Student: The target is arsenate reductase from Psittacicella: MTESITVYGIKTCTTVRLHIKVLKEQGFNVDFHDYLSQGVDKDKFTQALQDLGWDQVINLRARNFATLGAEAKEYFKQLAQTKNHEFDEKGFALVQEQPRIIKRPLVERNGHFQLN

The starting nanobody is: QVKLEESGGGLVQAGGSLRLSCAASGRTSSIYFMGWFRQTPGKERELVAAILIGLGATHYADSVKGRFTISRDNAKSTVYLQMNSLKPEDTAVYYCAAADYYSYKYYWGPGTQVTVSS

The predicted pose of the binder on its target:
């Protein structure tokens, strides 16, 4: 009967932890997916892209994005600029190497992703 | 960047009410959390109330449940804290806080003093 929500992010991020606390207090059954310890799941990431697109899923303004090499930064900017919603092998491989560039929190509710 | 500005603080007698406002400006479209913290001298800031921008879920510290209500005005990027049945123990500097997708750190307002006299 309790509605289930999955929150995706980084376990040590204080704002993500607060987000989870608030959802639990509101009565949601909250599951947490920590990208650093559990990795980035291809099927779930593909669904997030379908729902939101590369431009919404990747945090192009984050410090960890700024530290990427120029080629990788340009590749993500192209994916975002075209508002691409399709899975991309090269983009996903880069995300797996630096999952901190994924916006957090991402919220999965009823099989679909939203930013919060 | 996000800037936060609190208003509505002041002196009030025990049992009275105040309404705090926090206006957000700048890159407000990426904010996913807003809330209120308070701090008394010599203590760490404590969370008082929070609201999630997407789902609208709210949280209150046990010490204020039933007395304080957080709400927001979606059109103005503003949150409010209605504080009823105030007690001297509620005396503190109240800070508005927000988090966004770009920094993942709290943005803070300068704070507003609330003083509850017995």
């Amino acid at each position: 009967m309790t509605e289930s929500i999955t929150v995706y992010g980084i376990k040590t991020c204080t704002t993500v932890r607060l987000h989870i606390k608030v959802l639990k207090e509101q009565g949601f059954n909250v599951d947490f997916h920590d990208y650093l310890s559990q990795g980035v799941d291809k099927d779930k990431f593909t669904q997030a892209l379908q729902d939101l697109g590369w431009d919404q899923v990747i945090n192009l303004r984050a410090r960890n994005f700024a530290t990427l090499g120029a080629e990788a930064k340009e590749y993500f900017k192209q994916l975002a600029q075209t508002k691409n919603h399709e899975f991309d092998e090269k983009g996903f491989a880069l995300v797996q190497e630096q999952p901190r560039i994924i916006k957090r929190p991402l919220v999965e509710r009823n099989g679909h992703f939203q930013l919060n | 960047q996000v800037k936060l500005e609190e208003s509505g603080g002041g002196l009030v007698q025990a049992g009275g009410s105040l309404r705090l406002s926090c206006a957000a400006s700048g890159r407000t479209s990426s904010i996913y959390f807003m809330g209120w913290f308070r701090q008394t001298p010599g203590k760490e800031r404590e969370l008082v109330a929070a609201i999630l921008i997407g789902l609208g879920a709210t949280h209150y510290a046990d010490s204020v449940k039933g007395r304080f209500t957080i709400s927001r005005d979606n059109a103005k990027s503003t949150v409010y804290l209605q504080m009823n049945s105030l007690k001297p123990e509620d005396t503190a500097v109240y800070y508005c806080a927000a988090a966004d997708y770009y920094s993942y750190k709290y943005y803070w307002g300068p704070g507003t003093q609330v003083t509850v006299s017995s």

Tutor: Every structure and binding effect here comes from computation, not experiment.

Student: How's binding affected by alanine in place of the binder's Gly56 and glutamate in place of its Tyr104?

Tutor: Gly56 grazes the target's Gln26, while Tyr104 lies against target Cys13 and Arg104, hydrogen-bonding to Asn59 and the Arg104 backbone. Predicted binding suffers, so the starting design remains the current lead. The mutant has no reliable pose, and neither change can be blamed alone.

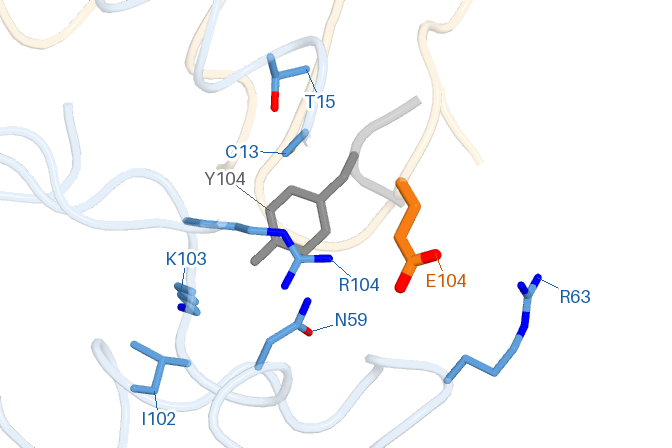
Glutamate (orange) in place of Tyr104 (gray), with target residues in blue, including Cys13, Asn59 and Arg104. These views use one predicted model apiece and draw its polar contacts as dashes; the discussion ignores those that don't recur across predictions.

Student: How does phenylalanine in place of Tyr32 look, with glutamate for Leu52, asparagine for Gly56 and leucine for Ala57?

Tutor: Tyr32 hydrogen-bonds to target Thr15 and touches Pro105 and Asn116. Leu52 meets target His19, Val22 and Leu23, and the other two border Gln26. It looks poor: modelled binding deteriorates, and the placement is uncertain. A charge beside that largely greasy helix patch may contribute.

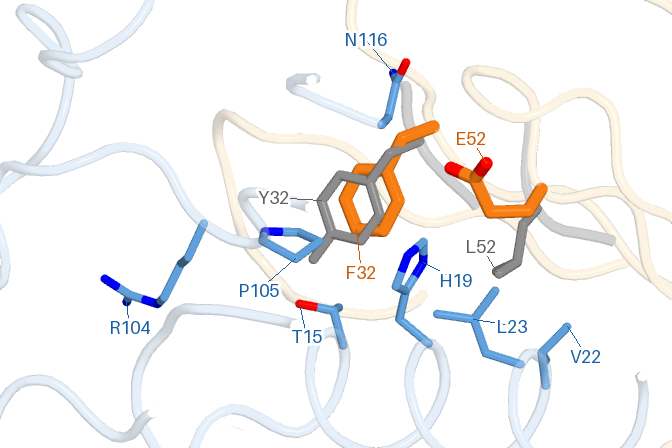
Phenylalanine for Tyr32 and glutamate for Leu52, near target Thr15, His19 and Val22.

Student: Does the binder stick better with aspartate in place of both Tyr32 and Tyr104, tyrosine for Phe33 and methionine for Tyr102?

Tutor: Besides the two tyrosines already described, this alters Phe33, on target Leu18, and Tyr102, on target Arg61. No, predicted binding worsens, with no dependable structure to show why.

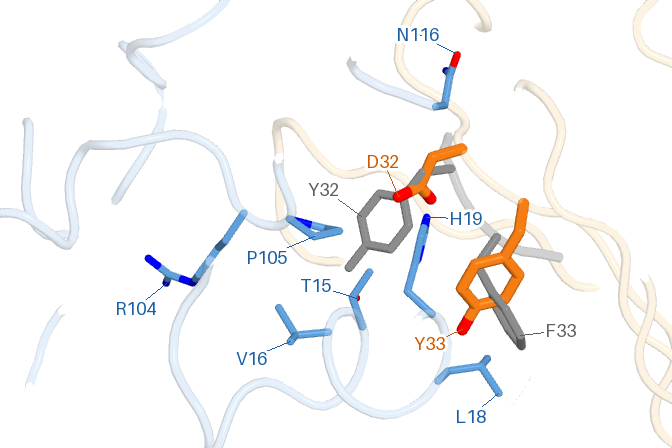
Aspartate for Tyr32 and tyrosine for Phe33, near target Thr15, Leu18 and Pro105.

Student: Gain, loss or no change from phenylalanine in place of both Tyr101 and Tyr102, asparagine for Tyr104 and lysine for Tyr106?

Tutor: All sit in the binder's CDR3 loop. Tyr101 nestles among target Lys103, Arg104, Pro105 and Leu115, hydrogen-bonding to Asn59, Pro105, Leu115 and Asn116. Tyr106 covers target Thr15 and Leu18. A computed loss. No clear pose emerges, and the changes' effects can't be separated.

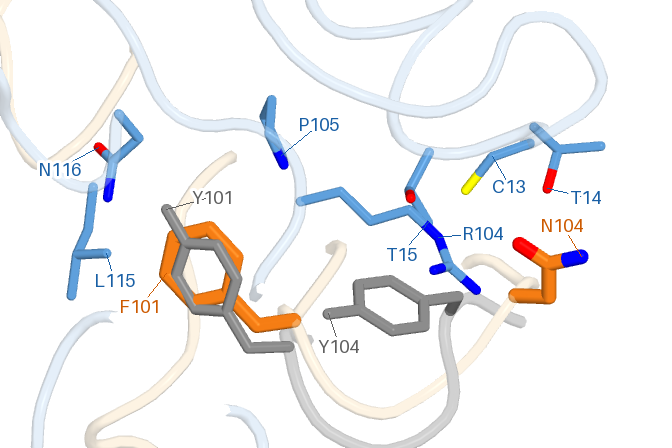
Phenylalanine for Tyr101 and asparagine for Tyr104, near target Cys13, Arg104 and Pro105.

Student: Tag this mutant better, worse or tie: glutamate in place of Leu52, tyrosine for Thr58, phenylalanine for Tyr101 and leucine for Tyr104.

Tutor: Thr58's backbone hydrogen-bonds to target Gln26, Leu52 rests on the same helix, and both tyrosines touch target Arg104. Worse, by prediction. The binder can't be placed with confidence, so the cause stays open.

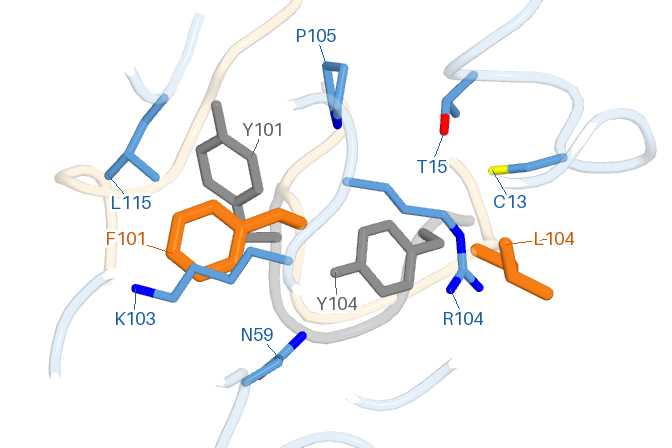
Phenylalanine for Tyr101 and leucine for Tyr104, overlaid on the earlier pose near target Asn59, Arg104 and Pro105.

Student: How's binding affected by phenylalanine in place of both Tyr32 and Tyr102?

Tutor: Tyr32 has its hydrogen bond to target Thr15, and Tyr102 leans on target Arg61. The predicted effect is positive, making this the current lead. Both rings keep their packing, though the Thr15 bond goes and Tyr104 leaves target Cys13. The hydroxyls seem dispensable, but the contacts don't explain the gain.

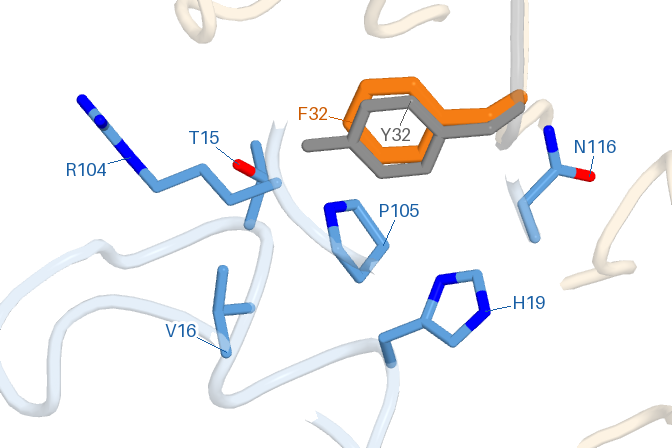
Phenylalanine for Tyr32, near target Thr15, Pro105 and Asn116.

Student: How does aspartate in place of Tyr104 look alone?

Tutor: That tyrosine still holds target Asn59 and Arg104. Very poor: expected binding deteriorates sharply, leaving no trustworthy pose. This design seems to depend on those contacts.

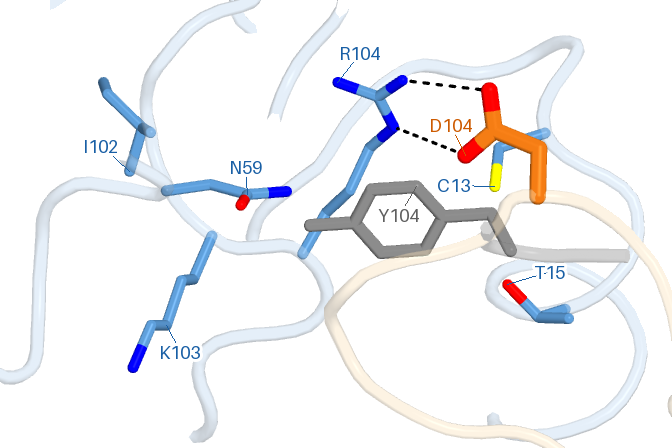
Aspartate for Tyr104, near target Cys13, Asn59 and Arg104.

Student: Does threonine in place of Tyr101 make it stick better?

Tutor: Tyr101 is tucked against the target from Lys103 to Pro105, and at Leu115 and Asn116. No, predicted binding is far worse, and the pose is unresolved. Threonine is probably too short to replace packing this design needs.

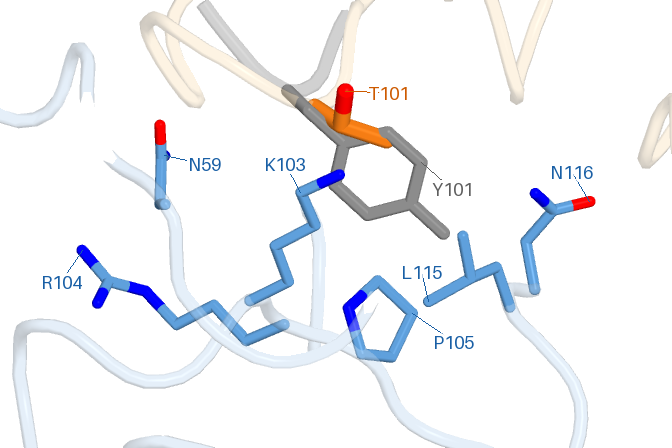
Threonine for Tyr101, near target Pro105, Leu115 and Asn116.

Student: Gain, loss or no change from aspartate in place of Tyr106?

Tutor: Tyr106 rests on target Thr15 and Leu18. A large computed loss, with no credible placement. A small, charged side chain is plausibly a poor partner for that leucine.

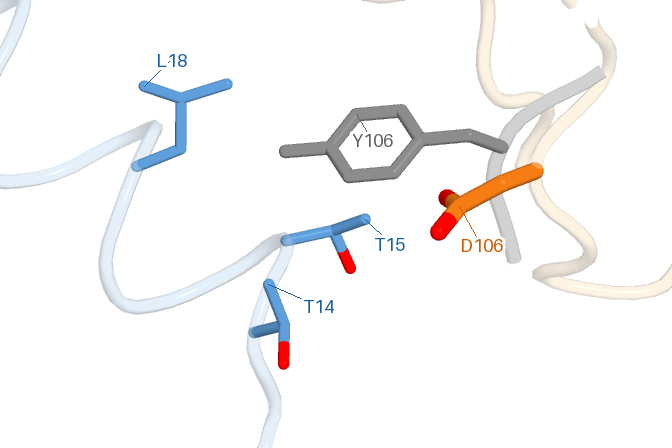
Aspartate for Tyr106, overlaid on the earlier pose near target Thr14, Thr15 and Leu18.

Student: Better, worse or tie for leucine in place of Tyr106?

Tutor: The same contacts are at stake. Better in the model, so this becomes the current lead. Leu106 keeps only target Leu18, while Phe32 gains target His19 and Tyr104 regains target Cys13. The position seems to favor hydrophobic character without needing a ring.

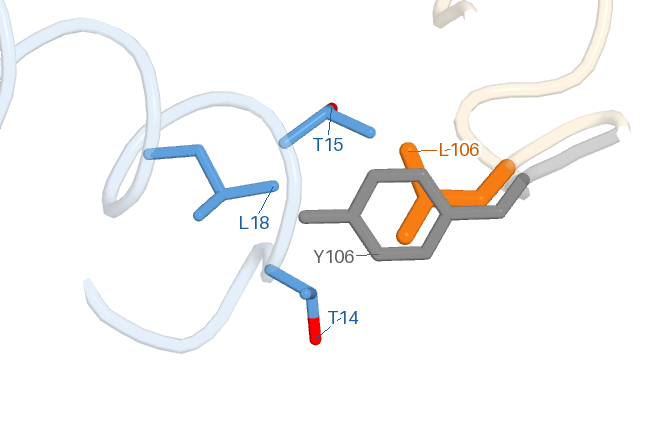
Leucine for Tyr106, near target Thr14, Thr15 and Leu18.

Student: How's binding affected by threonine in place of Tyr101 together with aspartate for Tyr104?

Tutor: Both rings press against target Arg104, and both residues hydrogen-bond to target Asn59. Very negatively, the prediction says. Asp104 touches target Cys13 and forms a salt bridge with Arg104, but Thr101 only skims the target. The bridge apparently can't repay the loss of both rings here.

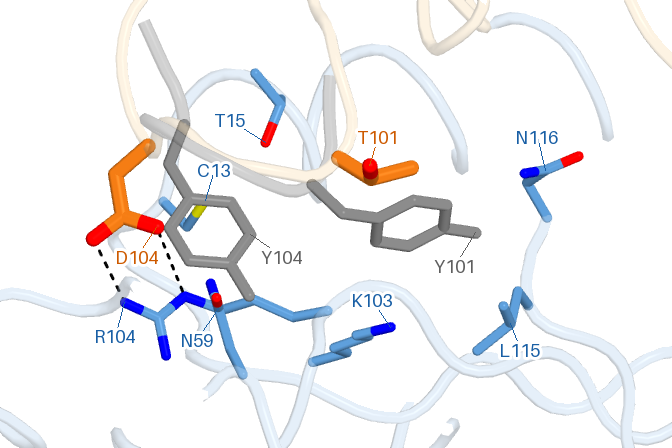
Threonine for Tyr101 and aspartate for Tyr104, near target Cys13, Asn59 and Arg104.

Student: How does leucine in place of Phe33 look, with isoleucine for Leu55, glycine for Ala57 and aspartate for Tyr104?

Tutor: The first three touch target Leu18, Arg109 and Gln26 respectively, and Tyr104 meets target Cys13, Asn59 and Arg104. Promising: modelled binding improves, and all four enter the current lead.

Leu33 keeps target Leu18, Ile55 reaches target Leu23, Phe28, Val107 and Asn116, and Gly57 makes little contact. Asp104 touches target Cys13, pairs with Arg104's charge and bonds backbone to backbone with Thr14 and Thr15. The binder's Leu47 and Leu106 gain packing, while its Gly54 loses a hydrogen bond. Since aspartate alone hurt earlier, its surroundings probably matter, but no single change earns the credit.

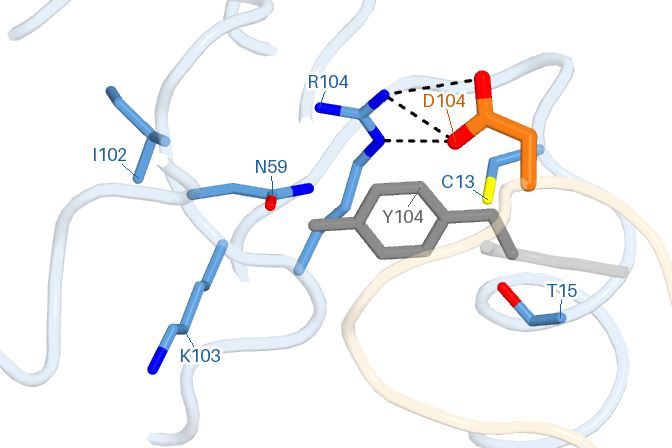
Aspartate for Tyr104, near target Cys13, Thr15 and Arg104.

Student: Does this binder stick better with threonine in place of Tyr101?

Tutor: Here Tyr101 touches target Pro105, Leu115 and Asn116, bonding to the Leu115 backbone. Yes, predicted binding improves, and the change joins the current lead. Thr101 hardly reaches the target and Leu47 leaves target Leu18, but Phe102's backbone gains a hydrogen bond to target Asn59. Tyr101 had already lost its own bond there, so a smaller residue may now let the loop settle.

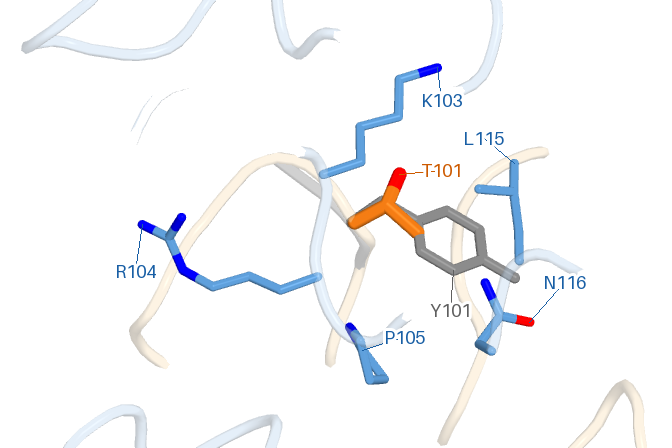
Threonine for Tyr101, near target Lys103, Pro105 and Leu115.

Student: Gain, loss or no change from leucine in place of Gly57?

Tutor: Gly57 just brushes target Val22 and Gln26. A large predicted loss. Leu57 meets target Gln26 and Phe28, but Ile55 loses target Leu23, Phe28 and Val107. The extra bulk probably pries it off that hydrophobic patch.

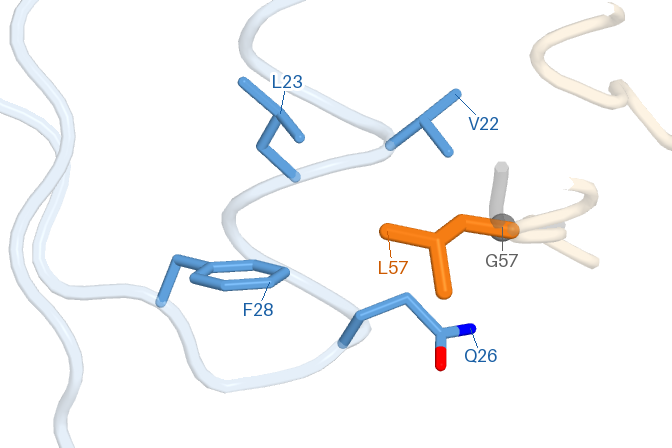
Leucine for Gly57, near target Val22, Leu23, Gln26 and Phe28.

Student: Better, worse or tie for aspartate in place of Ser103?

Tutor: Ser103 scarcely reaches target Thr15. A computed tie, so serine stays. Aspartate is equally peripheral, which likely explains it.

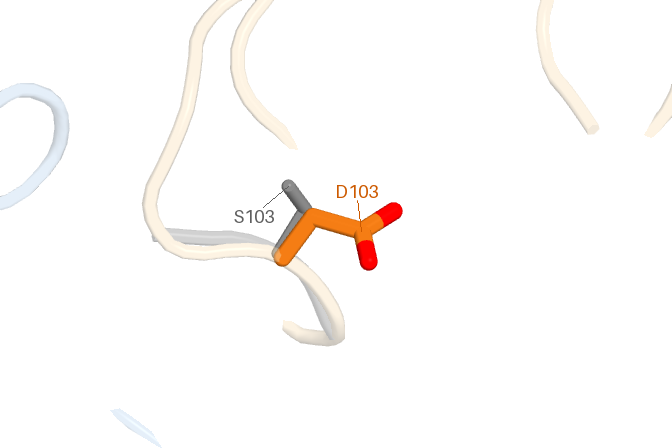
Aspartate for Ser103, with no target residue close enough to draw.

Student: How's binding affected by tyrosine in place of Phe102?

Tutor: Phe102 lies against target Asn59, Arg61 and Lys103, with that backbone bond to Asn59. Predicted binding hardly moves, so phenylalanine stays. Tyrosine makes the same contacts, suggesting its hydroxyl adds little.

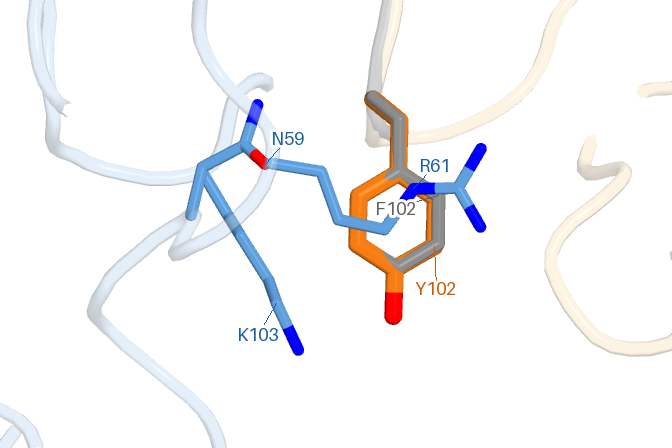
Tyrosine for Phe102, near target Asn59, Arg61 and Lys103.

Student: Which design comes out best?

Tutor: The one carrying Phe32, Leu33, Ile55, Gly57, Thr101, Phe102, Asp104 and Leu106. It is predicted to bind far better than the start, with a confidently modelled interface: QVKLEESGGGLVQAGGSLRLSCAASGRTSSIFLMGWFRQTPGKERELVAAILIGIGGTHYADSVKGRFTISRDNAKSTVYLQMNSLKPEDTAVYYCAAADTFSDKLYWGPGTQVTVSS

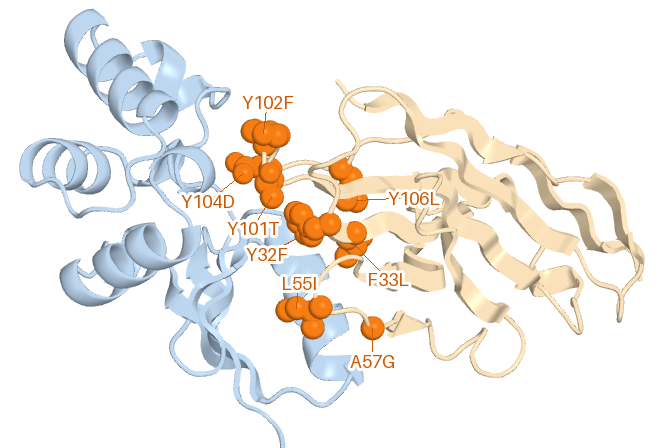
The final complex, with the target pale blue, the binder pale orange and side chains that differ from the start as orange spheres.

Student: What does this target want from a binder?

Tutor: The predictions favor hydrophobic side chains along the target's helix: Phe32 at Thr15 and His19, Leu33 and Leu106 at Leu18, Leu52 at Val22, and Ile55 at Leu23 and nearby Phe28 and Val107. They also favor an aromatic at binder position 102 against target Arg61. Polar anchors complete the interface, with salt bridges from Asp104 and Lys65 to target Arg104 and Glu25, and backbone hydrogen bonds from Thr58 and Phe102 to target Gln26 and Asn59.

They disfavor bulk at binder position 57, aspartate at 106 and, less certainly, glutamate at 52. Small residues at 101 and 104 are favored only alongside the changes at 33, 55 and 57. Without those, the predictions favor keeping both tyrosines.